User: I want to understand one patch on a Cupin 2 conserved barrel domain protein from Clostridium, and what a nanobody needs in order to cover it. These are the two chains, each numbered sequentially from its first residue.
Target: MQLVRISDHQVYSDDRFVKKDMINEEKALMFMLNLKPGQEIPPHTHGERGLIIYVVSGSGTLSVSNKTEKIAVGDAIYCSGNELFSMKNTSEGNLSCFASLTK
Starting nanobody: QVQLVESGGGLVQAGGSLRLSCAASRSISKFVVMGWYRQAPGKQRELVADILIDGKANYADSVKGRFTIARDNAKNTAYLQMNSLKPEDTAVYYCNAEAIGSPESDLWGQGTQVTVSS

A model of the two together, with the target as the first chain:
């Protein structure tokens, strides 16, 4: 069993978004995506791995291919590895998301 | 393991130019951000420029108009063209990159020395 505490991984930088690794297993990568207001994760794909996102705190926007959704605390999103994923903190507060890439 | 390999540093006279390169040792990871930081003796490491995978670039105020960052996504390579160099640009320049689709996070190169003589 590997236990991580999400609150220990909500780390932010003025320079850009922070990807904070938590658990790295062959079948699953688990990490935090932490964004100050205005920061973004640019469009990209994940190959063979599906992406799971859960909003831990804050709000923003998330895009998968040509669809954009507002996201907030409690929202969960799945994105296949071939779909173009991006995210932006469009709010005035910090945004933290739990993320996993699975096979 | 993915490693970042820097090149292009050296000694140059004020007003001169240098072009730094940073390449990943493996091409299977795509970096969503690549960039350059610099650290002069006795100073904190500071962001010089970064560039997102979609080509959007950000520059420190001290280098705007003089430096240009670019990237070749097919090669996972970033380039920093440094023009109109000043003695104040003297520092060790470090490449930095972030990849979301793999376990690599916050990767740093070994650093390359840039020295600008007056």
């Amino acid at each position: 069993m590997q236990l991580v505490r999400i609150s220990d991984h909500q780390v932010y930088s003025d320079d850009r978004f922070v990807k904070k690794d938590m658990i790295n297993e062959e079948k699953a990568l688990m990490f935090m995506l932490n964004l100050k207001p205005g920061q973004e994760i640019p469009p990209h794909t994940h190959g063979e791995r599906g992406l799971i996102i859960y909003v831990v705190s804050g709000s923003g926007t998330l895009s998968v291919s040509n669809k954009t959704e507002k996201i907030a605390v409690g929202d969960a999103i799945y994105c296949s590895g071939n779909e173009l994923f991006s995210m932006k903190n469009t709010s005035e507060g910090n945004l933290s998301c739990f993320a996993s890439l699975t096979k | 393991q993915v490693q970042l390999v820097e090149s292009g540093g050296g000694l140059v006279q004020a007003g001169g130019s240098l072009r730094l390169s940073c390449a990943a040792s493996r091409s299977i990871s795509k970096f969503v951000v690549m960039g350059w930081y610099r650290q002069a003796p006795g100073k904190q490491r500071e962001l010089v420029a970064d560039i997102l995978i979609d080509g959007k670039a950000n520059y420190a105020d001290s280098v705007k108009g003089r430096f240009t960052i670019a990237r070749d996504n097919a090669k996972n390579t970033a380039y920093l063209q440094m023009n109109s160099l000043k003695p104040e640009d003297t520092a060790v320049y470090y490449c930095n990159a972030e990849a979301i689709g793999s376990p690599e996070s916050d990767l740093w190169g070994q650093g390359t020395q840039v020295t600008v003589s007056s």
What does the covered surface look like?

Advisor: Its middle is a greasy pocket, lined by the target's F17, F31, L33, I41 and L101, with H44 and H46 beside it. P42 and P43 form a firm nonpolar edge. Around this lies a charged and polar rim: D15, R16, K19, D21, N24, E40 and R49. In the starting nanobody, the third loop (CDR3) puts I100 into the pocket and runs along K19, D21 and N24, while the first two loops cover P42 and F17. Structures and effects alike are computed, not measured: each effect comes from comparing how a structure prediction model scores the interfaces.

User: Start in the pocket, then. The first variant is I to F at position 100, in CDR3. What did I100 touch, and what happens?

Advisor: I100 rests against the target's F17, F31 and I41. With the substitution, predicted binding is unchanged, so the template stays as it is. F100 touches F17, K19, L33 and H44, but A99 and S102 lose their backbone hydrogen bonds to K19. The larger ring's new contacts may simply be offset by those losses.

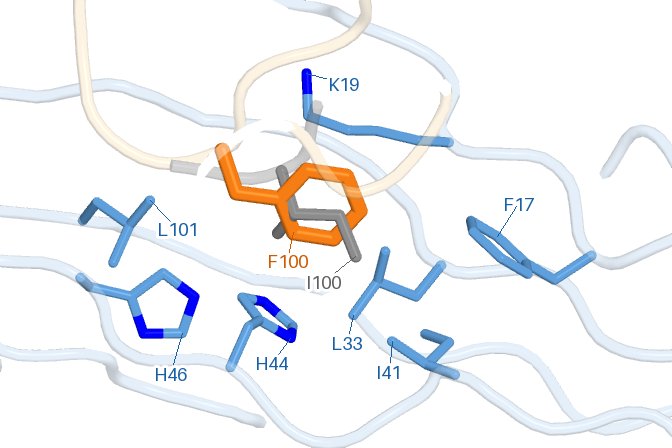
The old side chain is gray, the new one orange and the target blue: I to F at position 100, near the target's F17, L33, I41 and H44. These views use one predicted model apiece and draw its polar contacts as dashes; the discussion ignores those that don't recur across predictions.

User: Next, three substitutions together: V to D at position 32 in CDR1, and G to Q at 101 and S to R at 105, both in CDR3.

Advisor: V32 sits on the target's F17, P42 and H44. G101 lightly brushes L29, H46, R49 and L101, and S105 hydrogen-bonds to D21. The calculation strongly disfavors this variant, and the template is kept. The model no longer settles on a way for the chains to meet, so there are no new contacts to interpret. One likely problem is the charge of D32 facing nonpolar F17 and P42, though the three effects can't be separated.

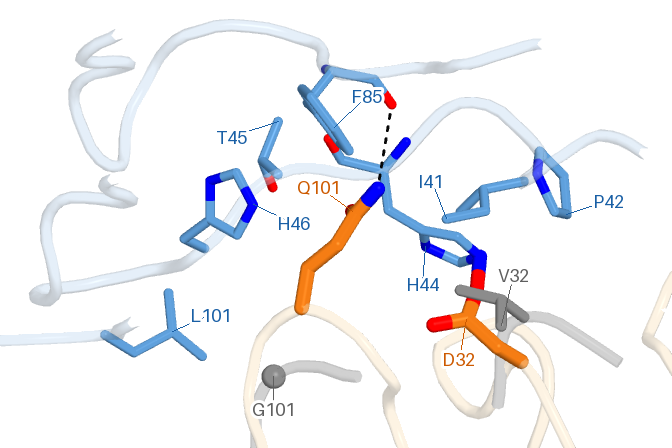
G to Q at position 101 and V to D at position 32, with the target's P42, H44, H46 and L101.

User: What about D to A at position 54 in CDR2, combined with G to I at position 101?

Advisor: D54 leans on the target's P43, and G101 again has only light contact with L29, H46, R49 and L101. Predicted affinity falls sharply, and the template is retained. Here too the predicted arrangement is unreliable. Isoleucine adds bulk where glycine has no side chain, so crowding is a plausible cause, but D54A could also contribute.

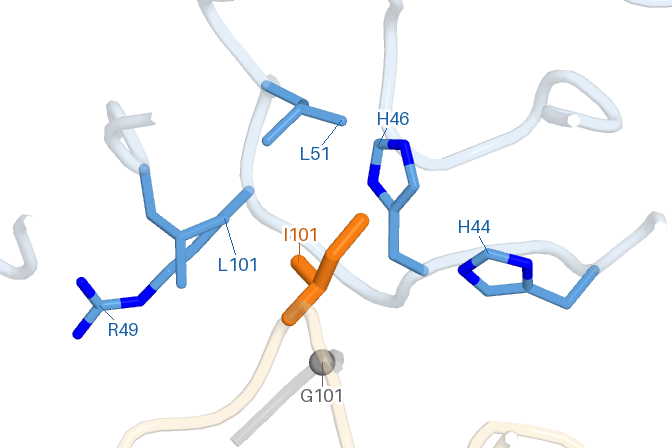
G to I at position 101, near the target's H44, H46, R49 and L101.

User: Now a single substitution in CDR3, E to L at position 98. E98 touches the target's F17 and K19.

Advisor: This one is favored by the calculation, so L98 joins the template. L98 touches the same two residues, F17 and K19, while I100 loses its contact with I41. Since the contact partners don't change, the side chain's character probably matters: leucine is a better match for the aromatic F17, and that seems to outweigh glutamate's attraction to K19.

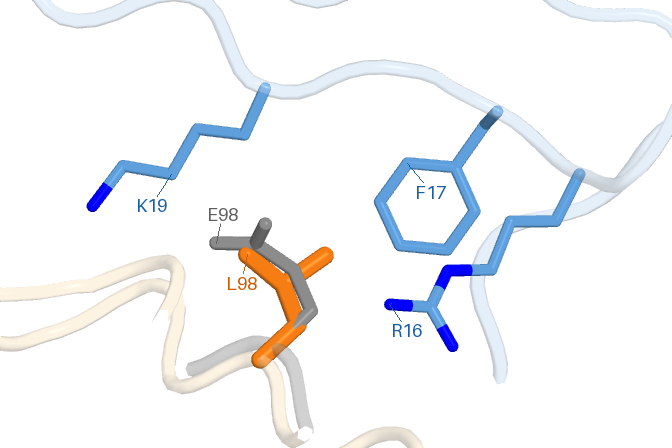
E to L at position 98, beside the target's R16, F17 and K19.

User: With L98 in place, consider V to A at position 33, I to R at 100 and P to S at 103.

Advisor: V33, in CDR1, covers the target's R16 and F17. I100 lies against F17, K19 and F31 and makes a backbone hydrogen bond to K19. P103 touches N24 and L29, with a backbone hydrogen bond to N24. The outcome is a large predicted loss, and the template doesn't change. No dependable interface is predicted. A charged arginine is a poor match for the greasy surface around F17 and F31, which may be the main fault, but the variant doesn't isolate it.

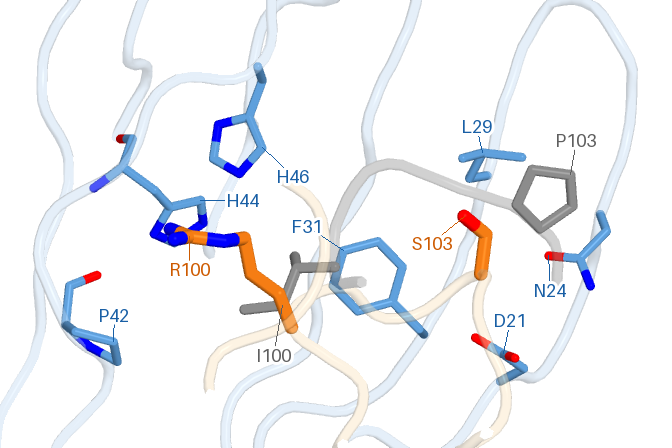
I to R at position 100 and P to S at position 103, laid onto the earlier design's pose, with the target's N24, L29, F31 and H44.

User: And V to T at position 32 with P to Y at position 103?

Advisor: V32 now touches the target's P42 and H44, and P103 has the N24 and L29 contacts just described. Predicted affinity is lower, and neither substitution is carried forward. T32 keeps only P42, and Y103 keeps only its contact with N24. A99 loses its backbone hydrogen bond to K19 and S105 its bond to D21, while L47 gains contact with D15. Threonine is more polar than valine, so it may suit this nonpolar edge less well; the share due to Y103 is unknown.

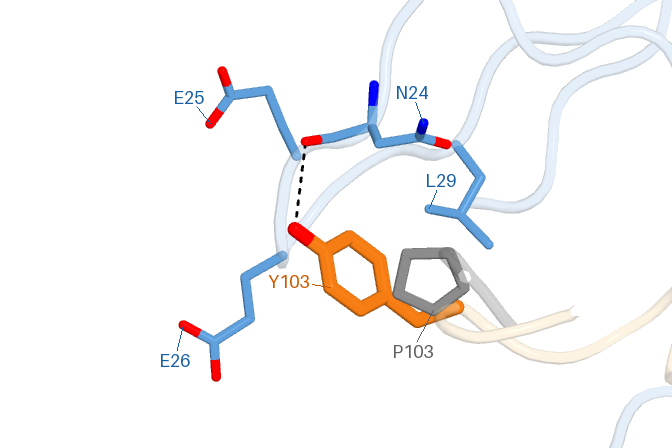
P to Y at position 103, near the target's N24, E25, E26 and L29.

User: Position 103 again, this time alone: P to R.

Advisor: The starting contacts are the same, N24 and L29 on the target plus the backbone bond to N24. Predicted binding is unchanged, and P103 stays in the template. R103 keeps the backbone bond and reaches N24, E25 and E26. D50 gains a salt bridge with R16 and L47 touches D15, but S102 loses its backbone bond to K19. Arginine's attraction to the two acidic residues may be balanced by the contacts given up.

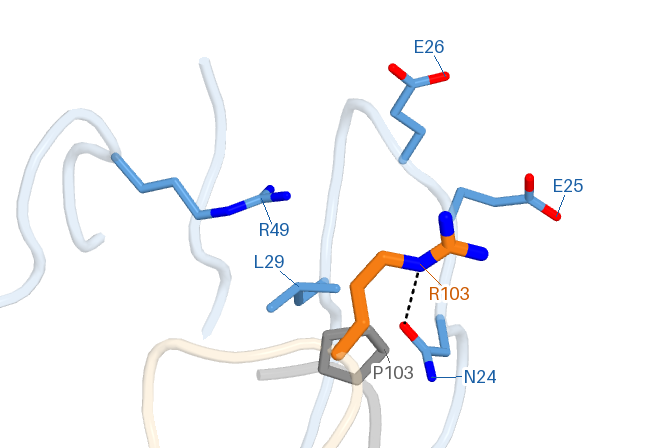
P to R at position 103, near the target's N24, E25, E26 and R49.

User: Three at once: I to Y at position 53 in CDR2, L to E at 98 and I to W at 100.

Advisor: I53 rests on the target's P42, L98 on F17 and K19, and I100 on F17, K19 and F31. The variant is heavily disfavored by the calculation, so the template holds. The model finds no trustworthy placement for it. E98 was present in the starting nanobody, which did have a clear interface, so that reversal alone is unlikely to explain the collapse. Tryptophan's size at position 100 is one possible cause.

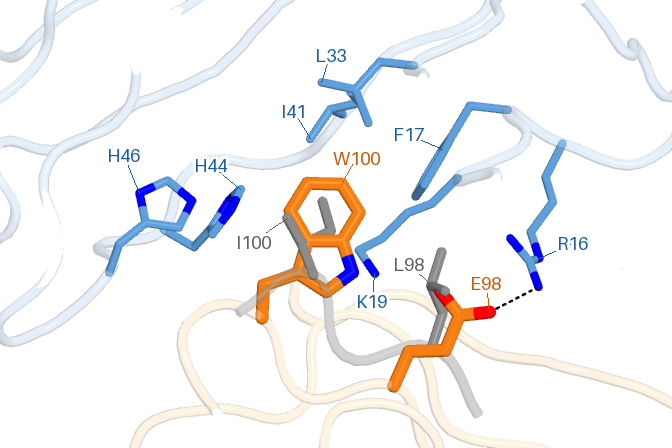
I to W at position 100 and L to E at position 98, with the target's F17, K19, L33 and H44.

User: Then I to L at position 100, S to K at 105 and D to G at 106, all in CDR3.

Advisor: I100 has the contacts just given. S105 touches the target's K19 and hydrogen-bonds to K19 and D21, while D106 makes slight contact with R16. Taken together, the substitutions leave predicted affinity neither higher nor lower, and the template is kept. L100 retains the backbone bond to K19 and reaches F31, L33, H44 and H46. K105 and G106 have no lasting contact. Elsewhere, D50 pairs with R16 and V32 touches F17, but N96 loses its bond to R16, A99 its bond to K19 and P103 its contact with N24. Gains and losses probably cancel.

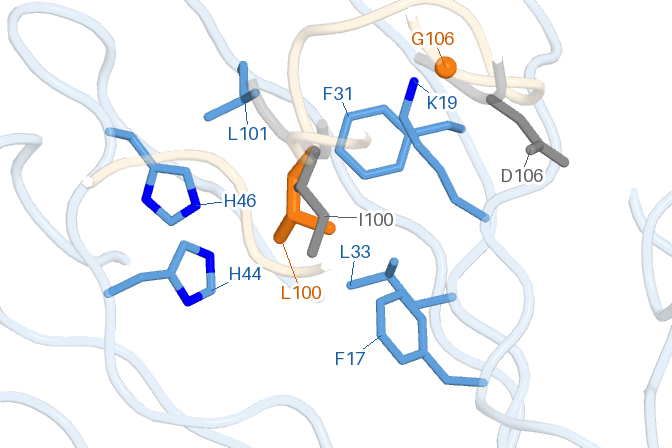
I to L at position 100 and D to G at position 106, near the target's F31, L33, H44 and H46.

User: How about A to G at position 99 and D to V at position 106?

Advisor: A99 makes a backbone hydrogen bond to the target's K19, and D106 sits at the edge of R16. There is a predicted loss, so both original residues stay. G99 has only slight contact with K19, without the bond, and V106 has no steady partner. D50 does gain a salt bridge with R16. The missing K19 bond fits the drop, although losing a negative charge near R16 could matter too.

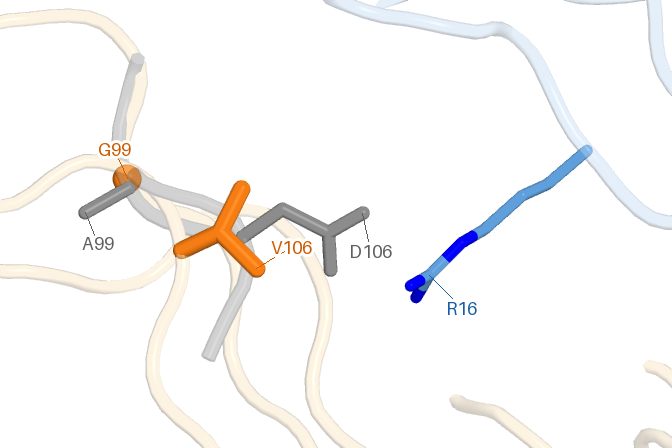
A to G at position 99 and D to V at position 106, near the target's R16.

User: Now K to N at position 56 in CDR2, with N to Y at position 96 in CDR3. K56 forms a salt bridge with the target's E40, and N96 hydrogen-bonds to R16.

Advisor: Predicted affinity rises, and both substitutions enter the template. N56 turns to R16, with a backbone hydrogen bond and a further hydrogen bond. Y96 has no steady contact. V32 also touches F17, L47 touches D15 and D50 touches R16. Neutral asparagine avoids placing a positive charge near R16, which may compensate for the lost salt bridge, but the pair can't be split.

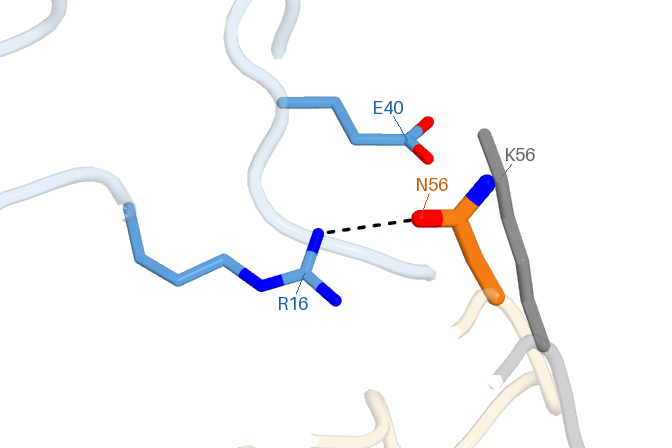
K to N at position 56, between the target's R16 and E40.

User: On that template, try L to F at position 52 in CDR2, I to F at 100 and P to R at 103.

Advisor: L52 touches the target's R16 and P42. I100 touches F17 and F31 with a backbone bond to K19, and P103 contacts N24 and L29 with a backbone bond to N24. Predicted binding is improved, and all three are carried forward. F52 adds F17 to its contacts. F100 spans F17, K19, F31, L33, I41, H44 and H46, while R103 keeps only the backbone bond. Y37 hydrogen-bonds to D15 and R16, though V32 loses F17. Large aromatic rings suit this greasy surface, but F100 and R103 each made no difference alone in earlier templates, so the credit belongs to the set.

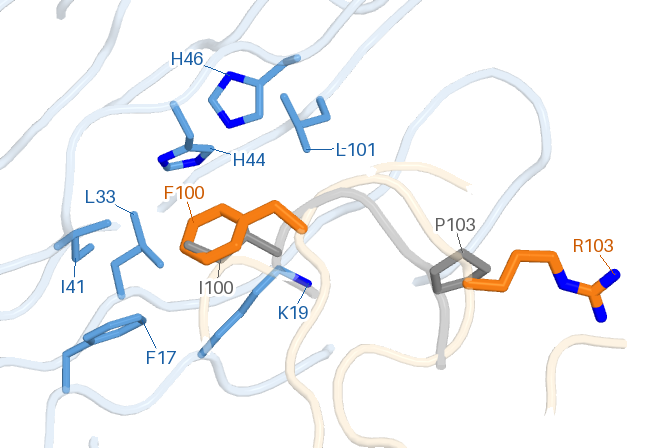
I to F at position 100 and P to R at position 103, near the target's F17, L33, I41 and H46.

User: Next are D to M at position 54, L to W at 98 and S to Y at 105.

Advisor: D54 touches the target's P42, and L98 touches F17 and K19. S105 touches K19, hydrogen-bonds to K19 and D21, and adds a backbone bond to D21. Predicted affinity is much lower, and the template is unchanged. The predicted complex loses its definition. W98 and Y105 are far bulkier than the residues they replace, so crowding is possible, but no single substitution can be blamed.

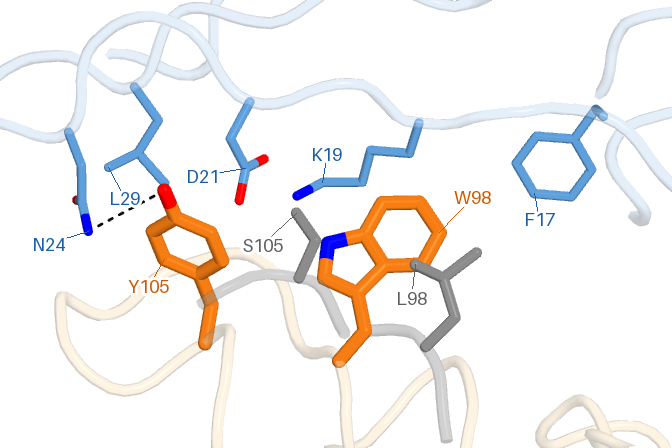
L to W at position 98 and S to Y at position 105, near the target's F17, K19, D21 and L29.

User: And F to Y at position 100 with S to L at position 105?

Advisor: F100 fills the pocket with the seven contacts listed above, and S105 holds K19 and D21. The result is a large predicted loss; F100 and S105 remain. No reliable pose comes out. Leucine's side chain can't form hydrogen bonds as serine's can, which may be costly between K19 and D21. Whether tyrosine's added hydroxyl also hurts isn't resolved.

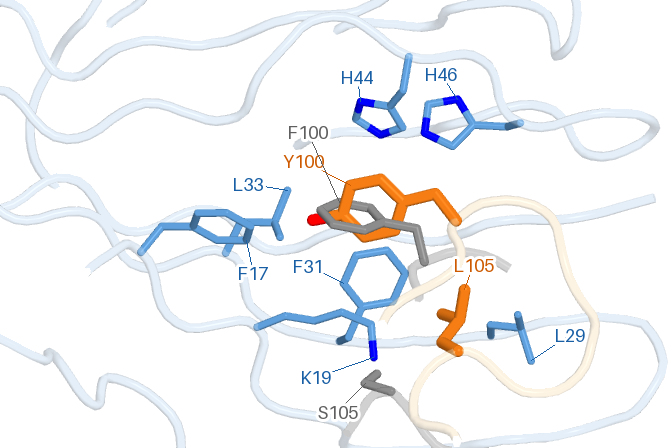
F to Y at position 100 and S to L at position 105, near the target's F17, K19, F31 and L33.

User: Consider F to L at position 100 together with R to Y at position 103.

Advisor: F100 has the same broad pocket contact, and R103 has its backbone bond to the target's N24. The calculation disfavors the pair, and the template stands. L100 keeps only F17, K19 and H44. Y103 touches E26 and L29 and hydrogen-bonds to R49. Y96 gains R16 and A99 a backbone bond to K19, but F52 loses F17 and S105 its backbone bond to D21. Leucine is smaller than phenylalanine and probably fills the pocket less well, though Y103 may share the blame.

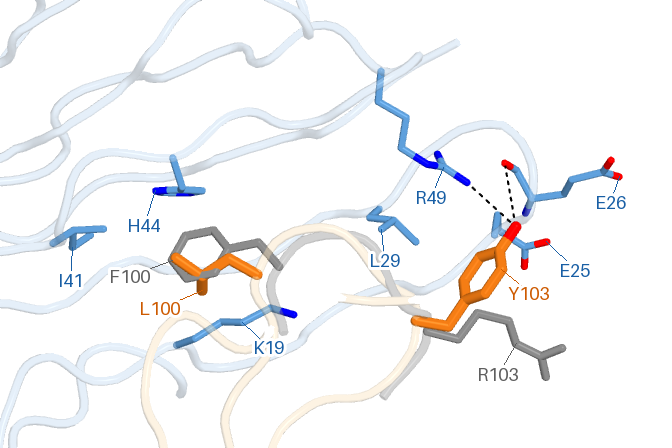
F to L at position 100 and R to Y at position 103, near the target's K19, E26, I41 and R49.

User: What about D to E at position 50 in CDR2 and Y to R at position 96?

Advisor: D50 forms a salt bridge with the target's R16, and Y96 only grazes that residue. Predicted binding is reduced, so neither is adopted. E50 keeps the salt bridge, but R96 sits close to R16 with the same charge. Y37 loses its bonds to D15 and R16, and L47 its contact with D15; G101 gains a backbone bond to R49, and R103 touches N24. Repulsion between the two arginines is the likeliest reason.

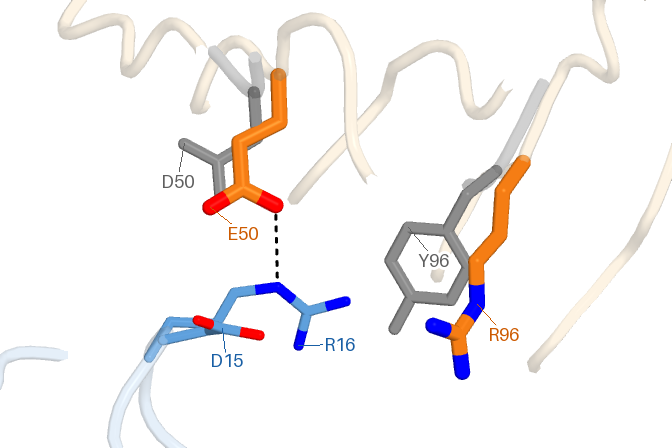
D to E at position 50 and Y to R at position 96, near the target's D15 and R16.

User: Then S to G at position 102 with S to L at position 105.

Advisor: S102 has faint contact with the target's L29, and S105 holds K19 and D21. Predicted affinity drops by a wide margin, and the template is kept. This time the interface can still be read: G102 lies near L29 and R49, while L105 has no steady contact. D106 comes close to D21, like charge to like, and Y37 loses D15. Y96 and R103 gain hydrogen bonds to R16 and N24. A greasy leucine is a poor replacement for serine beside charged K19 and D21, which probably matters most.

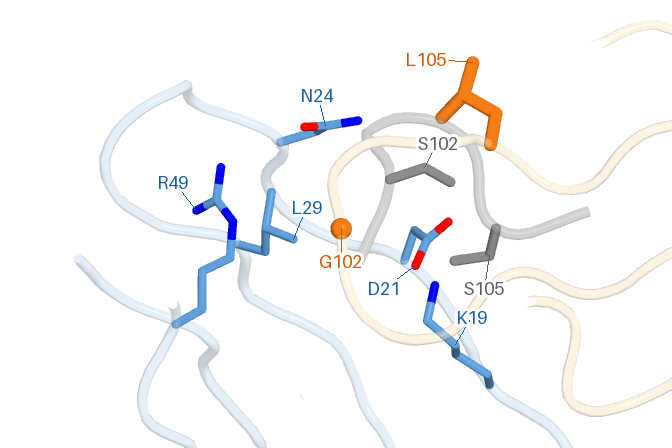
S to L at position 105 and S to G at position 102, near the target's K19, D21, L29 and R49.

User: And Y to W at position 96, L to P at 98 and S to R at 102?

Advisor: Y96 grazes the target's R16, L98 covers F17 and K19, and S102 lies near L29. This variant is strongly disfavored by the calculation and isn't carried forward. The model gives no consistent interface, so the contacts can't explain the result or show which substitution matters most.

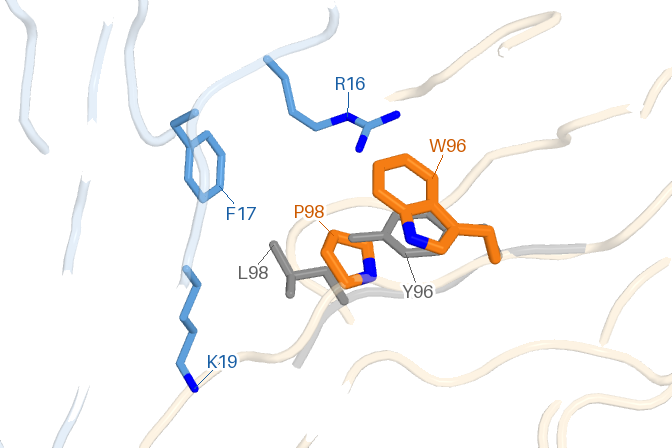
L to P at position 98 and Y to W at position 96, laid onto the earlier design's pose, with the target's R16, F17 and K19.

User: Which design stands as the best overall, and how does it compare with the start?

Advisor: It is the template with F52, N56, Y96, L98, F100 and R103. Its predicted affinity is far higher than that of the starting nanobody, and its modelled interface is well defined. Whether it really binds is unknown.
Final nanobody: QVQLVESGGGLVQAGGSLRLSCAASRSISKFVVMGWYRQAPGKQRELVADIFIDGNANYADSVKGRFTIARDNAKNTAYLQMNSLKPEDTAVYYCYALAFGSRESDLWGQGTQVTVSS

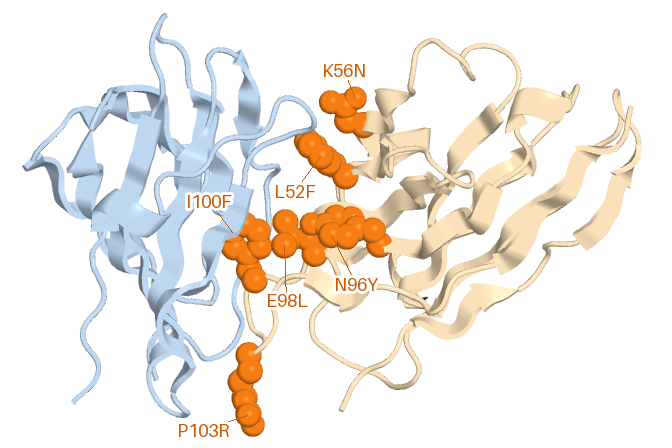
The whole final complex, with the target in pale blue, the binder in pale orange and the side chains that differ from the start as orange spheres.

User: So what does this target want from a binder?

Advisor: The predictions favor a greasy center with a carefully matched polar rim. At position 98, leucine against the target's F17 and K19 has the clearest support, because E to L was tested alone. Position 100 carries the pocket. Phenylalanine makes the broadest contact there, but its benefit appears only alongside F52 and R103; arginine, tryptophan and tyrosine all appear in heavily disfavored combinations. F52, V32, V33 and I53 supply nonpolar cover over F17 and P42, and polar or charged replacements at position 32 fare badly in company.

On the rim, S105 should stay small and hydrogen-bonding, facing K19 and D21. Both variants with leucine there do very poorly, while lysine is tolerated in one mixed variant. Near R16, the predictions favor keeping D50's negative charge and N56's hydrogen bonds, and avoiding added positive charge at position 96. Position 103 accepts proline or arginine, both with a backbone bond to N24; tyrosine appears only in disfavored pairs. Finally, leave G101 alone: both variants that give it a side chain lose the predicted interface, although other substitutions accompany each one.